Notebook on a minibinder for the NADH:ubiquinone oxidoreductase 30 kDa subunit domain from Thermoprotei

The target is the NADH:ubiquinone oxidoreductase 30 kDa subunit domain-containing protein from Thermoprotei.

Target sequence: MREEEIVEELKKKLGGVLKEVKIQRARRVTIVVDREHYKEVLKALKDMGVDFLEAITGVDAGDHFEVIAHVGRDISVAVKALVPKDDPRVDSVVDIFRGAELYEREAWEMLGIIFEGNPRLRRAFLPEDWPEGVYPLRKDYRPEHPKPLR

Starting binder sequence: GRQFKSEEEVYERALELLSELGDFEVERGFVIKKELEDYSIYNAFFHIKDEDGEEMSQAIRFYVRN

Computed backbone of the complex, before any changes:
């Protein structure tokens, strides 16, 4: 399925919820949604055959968080969910992509984004003595100790 | 926390995390180590397949004090 066909089918089914849809270049599509539509778009993509989970990443964009799922092999589709910082929650997609669990767990550990439905949001990646509730990839992270990870 | 002794030790810890998710066919890729001033980052890459034949990639990062 070509990237133009993916975009057209998504707009046909879900056009009202897509804030942005952009073919960045050949075989690369970016989609932006509010967090409430993130899972719905990923399910639609999987149903169209875009079903290889490459990664899920969290991003501190300054005034909001982003959760970005990268799916596909030949065609790369980035689904970016806009997540408010004052209520940093989004639905987990582990029931769509079983391998999402560890990516979501990492985003939670680094940024404090809660993935509702993820069965294991607990520490696994930071040093054992890292303080709870301190999120090292947030832009406002500036405690004197521990030092930033960057 | 201490540095990993080998790439194999990184994979052993990462496989413990993967086993919590379920039974996967696992193909190990590579490990990248990046040493920062106070921490080292070990990034382990896998290609995995579940019992239904669905394939996905995994990258698992550990942060360890130098």
């Amino acid at each position: 399925m070509r990237e133009e066909e993916i975009v057209e089918e998504l707009k046909k089914k879900l056009g009202g919820v897509l804030k942005e849809v952009k073919i960045q270049r050949a075989r690369r599509v970016t989609i932006v949604v509010d967090r409430e539509h993130y899972k719905e778009v990923l399910k639609a993509l999987k149903d169209m055959g875009v079903d290889f989970l490459e990664a899920i990443t969290g991003v501190d964009a300054g005034d909001h968080f982003e959760v970005i799922a990268h799916v596909g092999r030949d065609i790369s589709v980035a689904v970016k969910a806009l997540v408010p910082k004052d209520d940093p929650r989004v639905d987990s997609v582990v029931d769509i992509f079983r391998g999402a669990e560890l990516y979501e767990r990492e985003a939670w550990e680094m940024l404090g984004i809660i993935f509702e439905g993820n069965p294991r949001l607990r520490r696994a990646f930071l040093p054992e003595d890292w303080p709870e509730g301190v999120y090292p990839l947030r832009k406002d992270y500036r405690p004197e100790h521990p030092k930033p990870l960057r | 926390g201490r540095q990993f002794k080998s790439e194999e030790e990184v994979y052993e810890r990462a496989l413990e995390l993967l086993s919590e998710l379920g039974d996967f066919e696992v193909e190990r890729g590579f490990v990248i180590k990046k040493e920062l001033e106070d921490y080292s980052i070990y990034n382990a890459f896998f290609h995995i397949k579940d019992e239904d034949g669905e394939e996905m990639s995994q990258a698992i990062r550990f942060y360890v004090r130098n």

Every structure and every binding effect described here is calculated by computer; none has been measured.

1. The reference, meaning the best design so far, is the starting binder. This variant puts alanine in place of Glu20 and aspartate in place of Glu55. Glu20, on the binder's first helix, forms salt bridges with target Arg105 and Arg122, and its backbone hydrogen-bonds to target Arg120. Glu55, on the third strand, lies against target Phe52 and pairs with target Arg73. Predicted outcome of the two changes together: they strongly destabilize the complex with the target. The reference stays. The model settles on no reliable placement, so no new contacts can be read. A likely reason is lost charge pairing, since alanine has no charge and aspartate reaches less far than glutamate, but the pair cannot be separated.

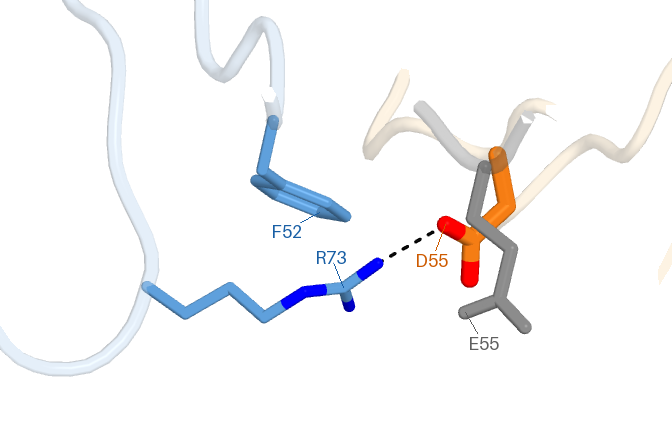
Close-up of aspartate in place of Glu55, with the old side chain in gray, the new one in orange and target residues Phe52 and Arg73 in blue. These views use one predicted model apiece and draw its polar contacts as dashes; only those that persist from model to model count as bonds in the text.

2. Phenylalanine takes the place of Leu21, and serine the place of Asp50. Leu21, on the first helix, rests against target Glu101 and Leu102. Asp50, at the end of the second strand, only grazes target Arg98. Per the model, binding after both changes moves sharply downward relative to the reference, which is kept. Phe21 still reaches Glu101 and Leu102, and Ser50 still grazes Arg98. The losses appear elsewhere: binder Glu51 gives up its salt bridge with target Arg98, Gln58 its packing on Gly99, and Arg65 its packing on Asp129. The bulkier ring may shift the binder slightly, though the contacts do not prove it.

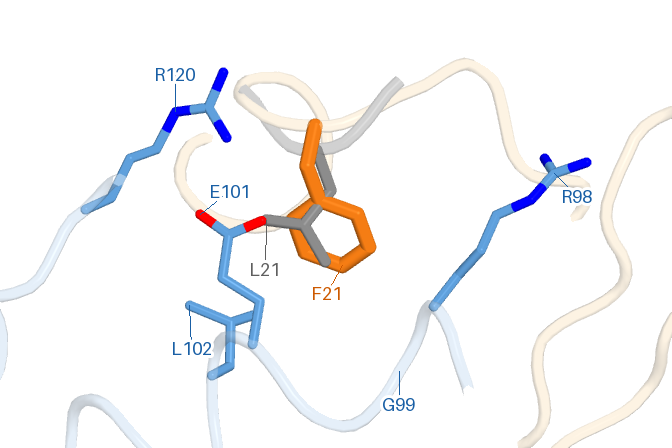
Close-up of phenylalanine in place of Leu21, with target residues Arg98, Gly99, Glu101, Leu102 and Arg120.

3. Here tryptophan replaces Glu51 and lysine replaces Tyr63. Glu51 sits in a loop and forms a salt bridge with target Arg98. Tyr63, on the third strand, covers target Met110, Phe125, Leu126, Pro127 and Leu149, while its backbone pairs with that of Phe125. Binding outlook for the two changes: likely negative, and by a large margin, so the reference is unchanged. The model offers no trustworthy pose. Both changes look unfavorable on chemical grounds: tryptophan cannot pair with an arginine's charge, and lysine brings a charge to a largely nonpolar patch. Their separate shares are unknown.

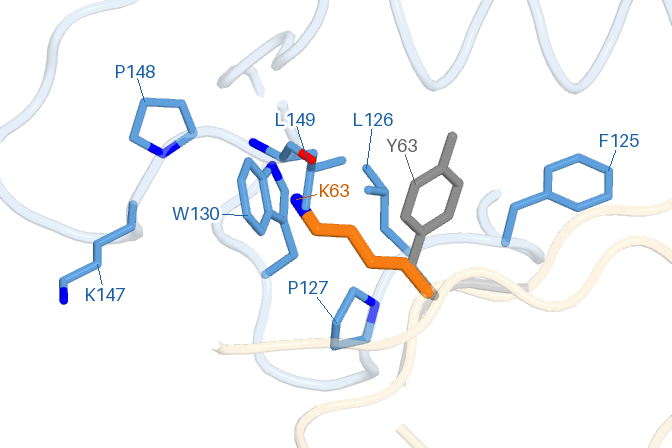
Close-up of lysine in place of Tyr63, the variant laid onto the earlier design's pose, with target residues Phe125, Leu126, Pro127, Trp130, Lys147, Pro148 and Leu149.

4. Phenylalanine replaces Gln58 and proline replaces Ala59, neighbors on the third strand. The Gln58 side chain hydrogen-bonds to the backbone of target Gly99 and lies against Gly99 and Tyr103. Ala59 uses its backbone to hydrogen-bond to Tyr103. With both changes present, the binder's predicted hold on the target loosens greatly, and the reference stands. No dependable interface is modelled. Phenylalanine cannot replace glutamine's side-chain hydrogen bond, and proline is a poor fit for most strands; either could contribute.

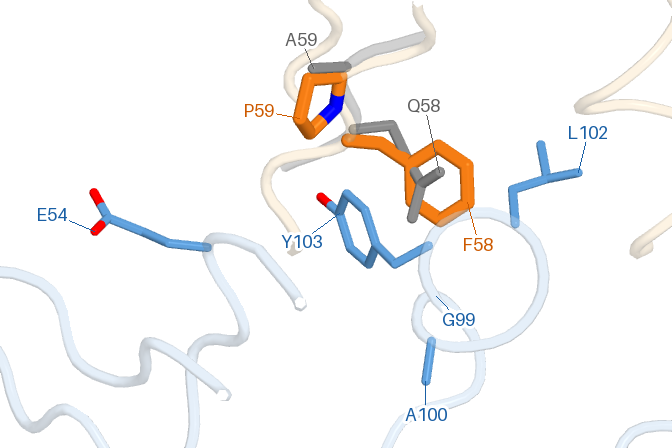
Close-up of phenylalanine in place of Gln58 and proline in place of Ala59, with target residues Glu54, Gly99, Ala100, Leu102 and Tyr103.

5. A single change: aspartate in place of Glu54. This third-strand residue forms a salt bridge with target Lys46. Predicted outcome of the change: it stabilizes the complex with the target, a plain improvement. The variant becomes the reference, so Asp54 is carried forward. Asp54 keeps the bridge to Lys46, although it also sits near the like charge of target Asp51. Elsewhere, binder Leu36 now touches target Arg150 and Met56 touches Leu53, while Ser57 loses its hydrogen bond to the backbone of Leu53 and Gln58 its packing on Gly99. These mixed shifts do not clearly explain the gain.

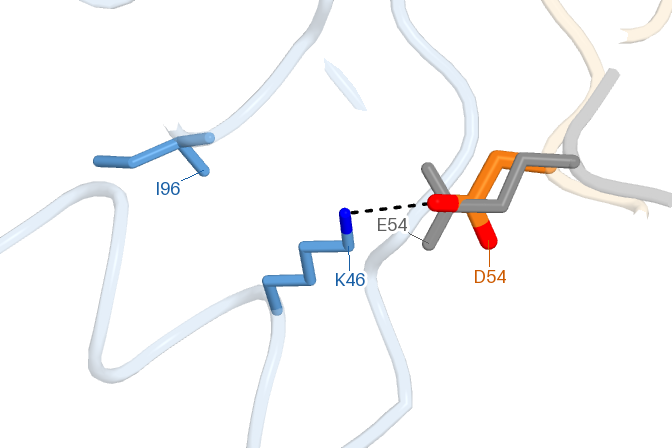
Close-up of aspartate in place of Glu54, with target residues Lys46 and Ile96.

6. Isoleucine replaces Leu17, and tyrosine replaces Met56. Leu17, on the first helix, packs against target Leu102 and Ala124. Met56, on the third strand, rests on target Leu53. Per the model, binding after the two changes moves far downward relative to the reference, which remains in place. The new pose is too uncertain to interpret. Isoleucine is as nonpolar as leucine but branches differently, and tyrosine is larger than methionine, so a poorer fit is plausible at either site.

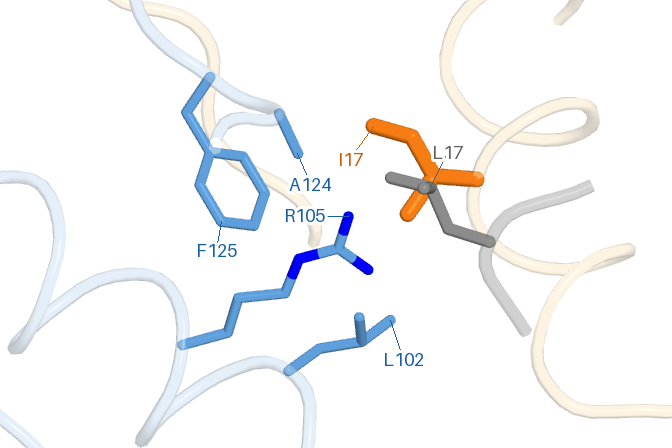
Close-up of isoleucine in place of Leu17, with target residues Leu102, Arg105, Ala124 and Phe125.

7. Threonine replaces Asn43, and lysine replaces Met56. Asn43, on the second strand, has no steady contact with the target. Met56 touches target Leu53. Binding outlook for this pair: likely negative, again strongly, with the reference retained. There is no reliable model of the new contacts. Because Asn43 does little at the interface, the charge that lysine brings beside nonpolar Leu53 is the likelier problem, but neither change is tested alone.

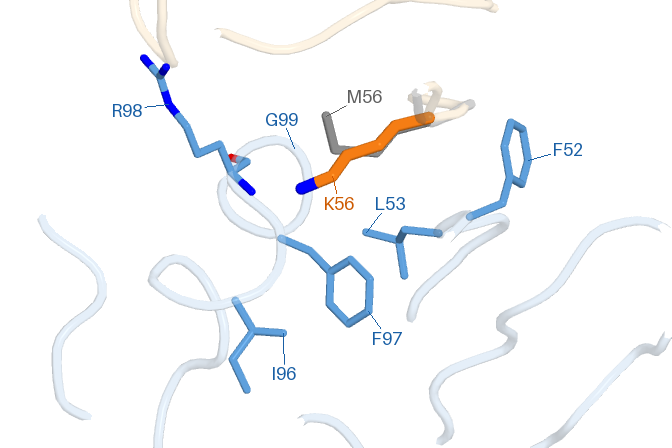
Close-up of lysine in place of Met56, the variant laid onto the earlier design's pose, with target residues Phe52, Leu53, Ile96, Phe97, Arg98 and Gly99.

8. Glycine replaces Gln58, and glutamate replaces Arg61, both on the third strand. Gln58 hydrogen-bonds through its side chain to the backbone of target Gly99 and packs on Tyr103. Arg61 forms a salt bridge with target Glu106. Once both changes are present, the binder's hold on the target is expected to loosen severely; the reference does not move. The predicted complex is not well defined. Glycine has no side chain to make the old contacts, and glutamate would set a negative charge facing another, so both may hurt.

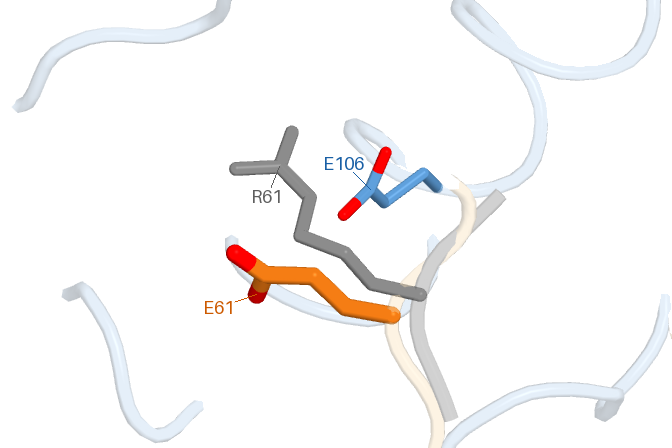
Close-up of glutamate in place of Arg61, with target residue Glu106.

9. Leucine replaces Glu55, and tyrosine replaces Arg65. Glu55 packs on target Phe52 and Arg73 and forms a salt bridge with Arg73. Arg65, near the end of the third strand, packs on target Pro127 and Asp129 and pairs with Asp129's charge. Predicted outcome of the two changes: they destabilize the complex with the target, clearly though less drastically than the variants before it that lost ground. The reference is kept. Leu55 only skims Phe52 and Arg73, and Tyr65 keeps Pro127 alone. Binder Gln58 gains packing on Gly99, but Leu18, Leu36 and Tyr39 lose contacts with Leu102, Arg150 and Pro127. The loss of two salt bridges is a reasonable explanation.

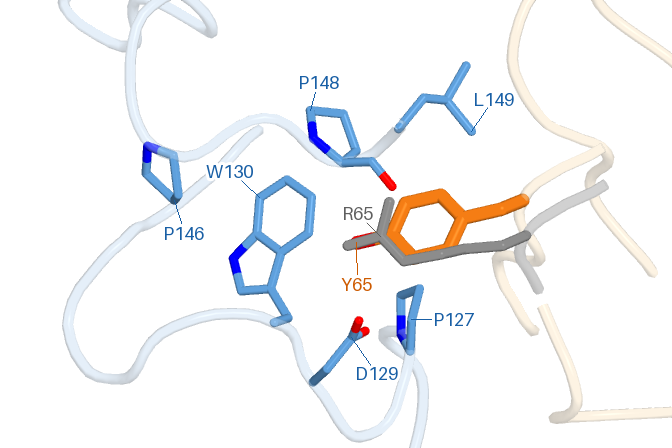
Close-up of tyrosine in place of Arg65, with target residues Pro127, Asp129, Trp130, Pro146, Pro148 and Leu149.

10. Phenylalanine replaces Leu17, this time with nothing else altered. Leu17 packs from the first helix onto target Leu102 and Ala124. Per the model, binding after this change moves far downward relative to the reference, which stays as it is. The contacts of Phe17 cannot be read with any confidence. Since the side chain remains nonpolar, its greater size and different shape are the likelier trouble.

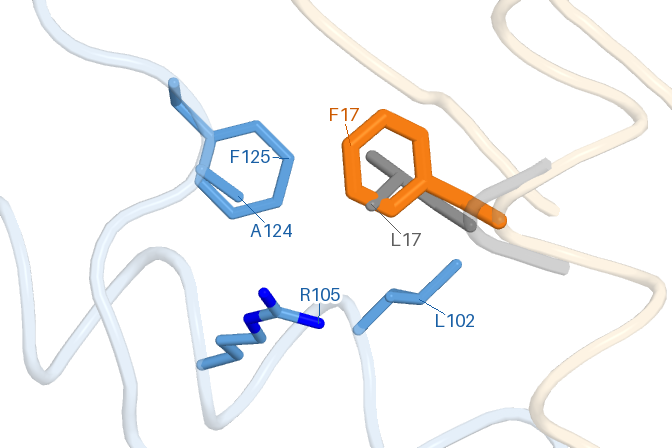
Close-up of phenylalanine in place of Leu17, with target residues Leu102, Arg105, Ala124 and Phe125.

11. Phenylalanine replaces Gln58 on its own. In the reference, Gln58 packs on target Tyr103 and its side chain hydrogen-bonds to the backbone of Gly99. Binding outlook for the single change: likely negative, by a wide margin, and the reference holds. Again no firm pose emerges. This variant shows that the change is predicted to be harmful without proline beside it. The likely reason is that phenylalanine offers a ring but no side-chain hydrogen bond.

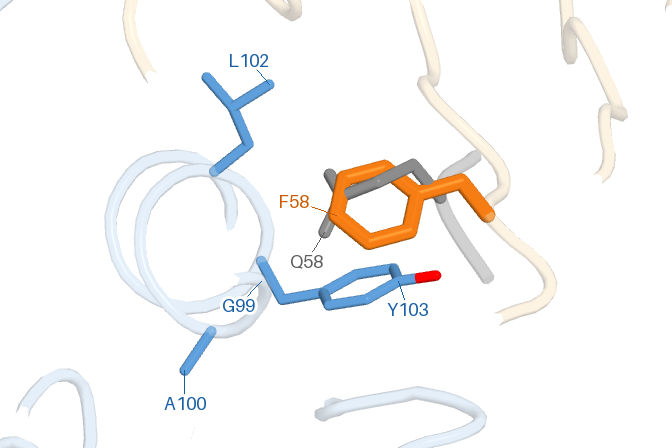
Close-up of phenylalanine in place of Gln58, with target residues Gly99, Ala100, Leu102 and Tyr103.

12. Phenylalanine replaces both Tyr39 and Gln58. Tyr39, on the second strand, packs on target Pro127, Trp130 and Leu149; Gln58 makes the contacts just described. With the two changes in place, the binder's modelled hold on the target loosens greatly, leaving the reference as before. The interface is not resolved well enough to describe. The change at Gln58 is already predicted to be very costly alone, so this variant says little about whether Tyr39 needs its hydroxyl group.

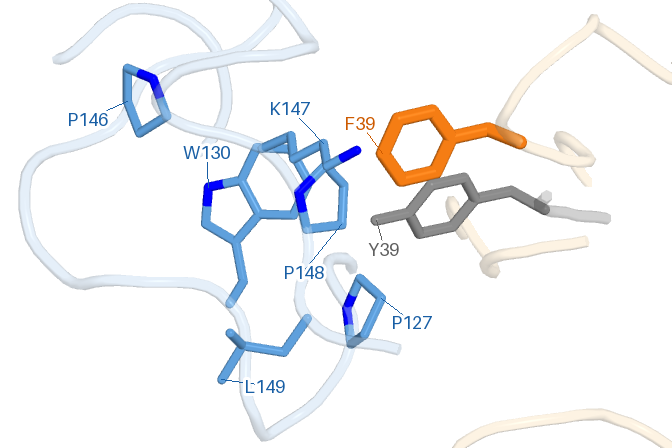
Close-up of phenylalanine in place of Tyr39, with target residues Pro127, Trp130, Pro146, Lys147, Pro148 and Leu149.

13. Aspartate replaces Glu20, and asparagine replaces Asp23. Glu20 forms salt bridges with target Arg105 and Arg122, packs on Arg120 and hydrogen-bonds to it through its backbone. Asp23, in the loop after the first helix, only brushes target Arg98. Predicted outcome of the pair: it strongly destabilizes the complex with the target, and the reference is retained. Asp20 keeps its contacts with Arg120 and its bridge to Arg122 but loses Arg105. Asn23 has no steady contact, and binder Glu55 no longer packs on Arg73. Aspartate's shorter reach probably explains the lost bridge, though not necessarily the whole drop.

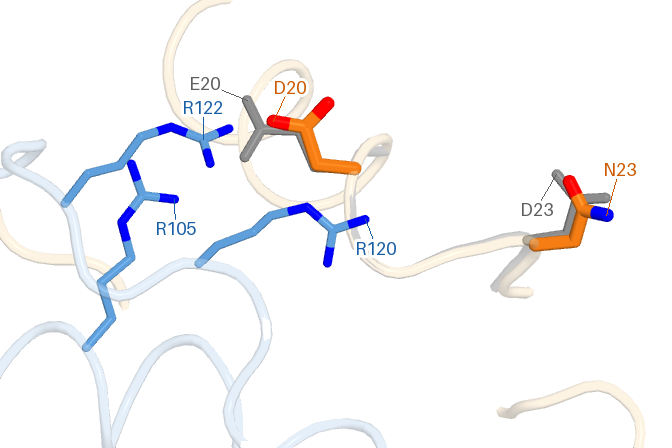
Close-up of aspartate in place of Glu20 and asparagine in place of Asp23, with target residues Arg105, Arg120 and Arg122.

14. Phenylalanine replaces His47, and methionine replaces Ile60. His47, on the second strand, packs on target Phe52. Ile60, on the third strand, packs on target Leu102. Per the model, binding after the two changes moves upward relative to the reference, a plain gain. Phe47 and Met60 are both carried forward. Phe47 has no steady target contact, whereas Met60 touches both Leu102 and Phe125. Binder Glu20 gains a salt bridge with Arg120, but Asp54 loses its bridge to Lys46, Leu18 its packing on Leu102, and Asp38 its packing on Lys147. Methionine's longer, flexible nonpolar chain may help, but the benefit belongs to the pair.

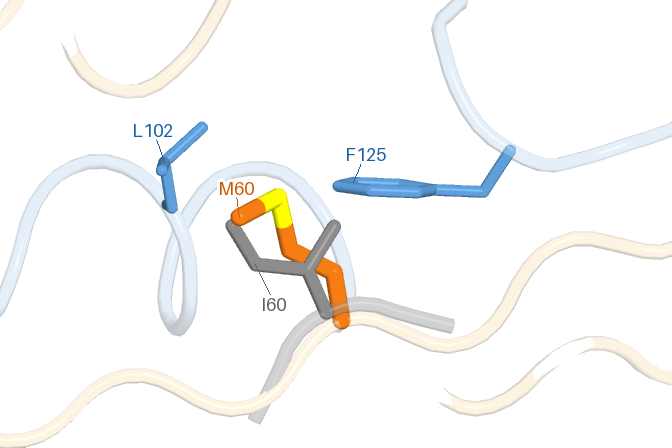
Close-up of methionine in place of Ile60, with target residues Leu102 and Phe125.

15. Leucine replaces Phe24, a loop residue that packs on target Arg98. Binding outlook for this change: likely neutral, with no meaningful difference from the reference, so Phe24 stays. Leu24 still packs on Arg98, and the only noted loss is binder Leu36's contact with Arg150. Keeping the main contact fits the flat result.

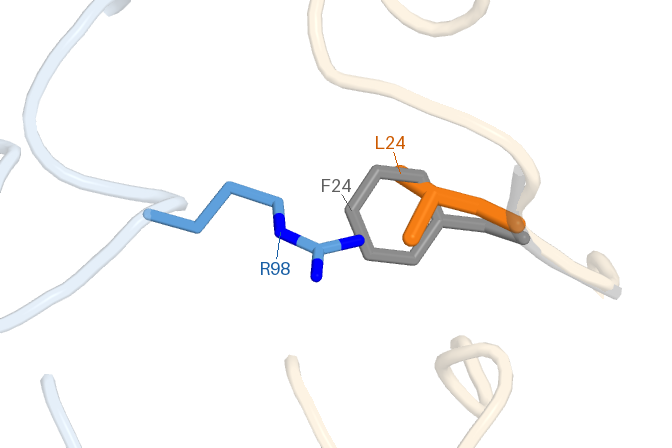
Close-up of leucine in place of Phe24, with target residue Arg98.

16. Leucine again replaces Phe24, now with tryptophan in place of Tyr63. Phe24 packs on target Arg98. Tyr63 packs on target Met110, Leu126, Pro127 and Leu149, and its backbone pairs with that of Phe125. With both changes present, the binder's hold on the target is predicted to tighten, a plain gain. Leu24 and Trp63 join the reference. Leu24 now barely meets Arg98. Trp63 keeps Met110, Leu126 and the backbone pairing, and exchanges Pro127 and Leu149 for Trp130 and Pro136. Binder Tyr39 shifts from Leu149 to Trp130; Arg61 shows a salt bridge with Glu106, while Arg65 loses its packing on Asp129. As Leu24 alone is predicted neutral, the gain likely depends on tryptophan's larger aromatic surface, though the two may act together.

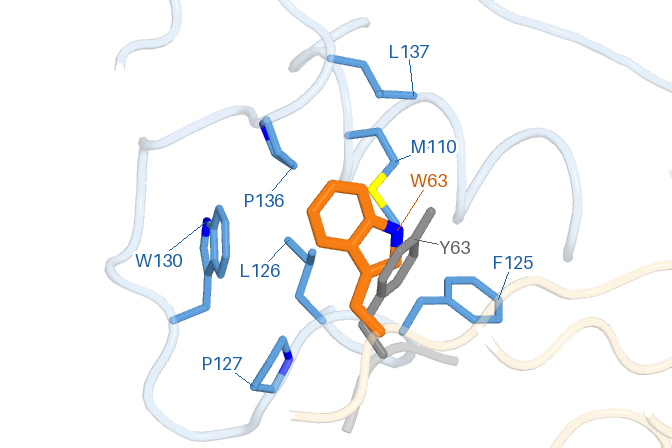
Close-up of tryptophan in place of Tyr63, with target residues Met110, Phe125, Leu126, Pro127, Trp130, Pro136 and Leu137.

The last reference is the overall best. It carries Leu24, Phe47, Asp54, Met60 and Trp63, and is predicted to bind far better than the starting design.

Final binder sequence: GRQFKSEEEVYERALELLSELGDLEVERGFVIKKELEDYSIYNAFFFIKDEDGDEMSQAMRFWVRN

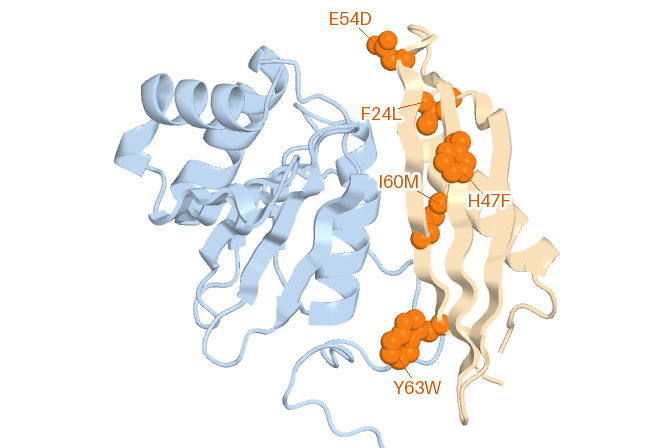
The whole final complex, with the target in pale blue, the binder in pale orange and the side chains that differ from the start as orange spheres.

What this target wants, as far as the predictions favor anything, is a nonpolar core framed by well-matched charges. On the binder's first helix, position 17 favors leucine against target Leu102, Ala124 and Phe125; phenylalanine fails there alone, and isoleucine fails in a pair. Leu21 is also best left in place, though its replacement is tested only alongside another change. On the third strand, position 60 accepts methionine, and position 63 appears to favor a broad aromatic side chain over lysine's charge.

Position 58 gives the clearest warning: keep glutamine, whose side chain hydrogen-bonds to the backbone of target Gly99. Phenylalanine is predicted to be very costly there by itself, and glycine fares badly in a pair.

Around this core, the target's arginines favor acidic partners: Glu20 near Arg105 and Arg120, Glu51 at Arg98, and Glu55 at Arg73. Acidic target residues favor the reverse, with Arg61 facing Glu106 and Arg65 facing Asp129. Length seems to matter as well as charge, since aspartate does poorly at 20 and 55, yet it is favored at 54. The evidence at 20, 51, 55, 61 and 65 comes only from paired changes, so those lessons are tentative. The predictions advise against reversing or removing these charges, placing lysine against nonpolar patches, or adding bulk where leucine already fits.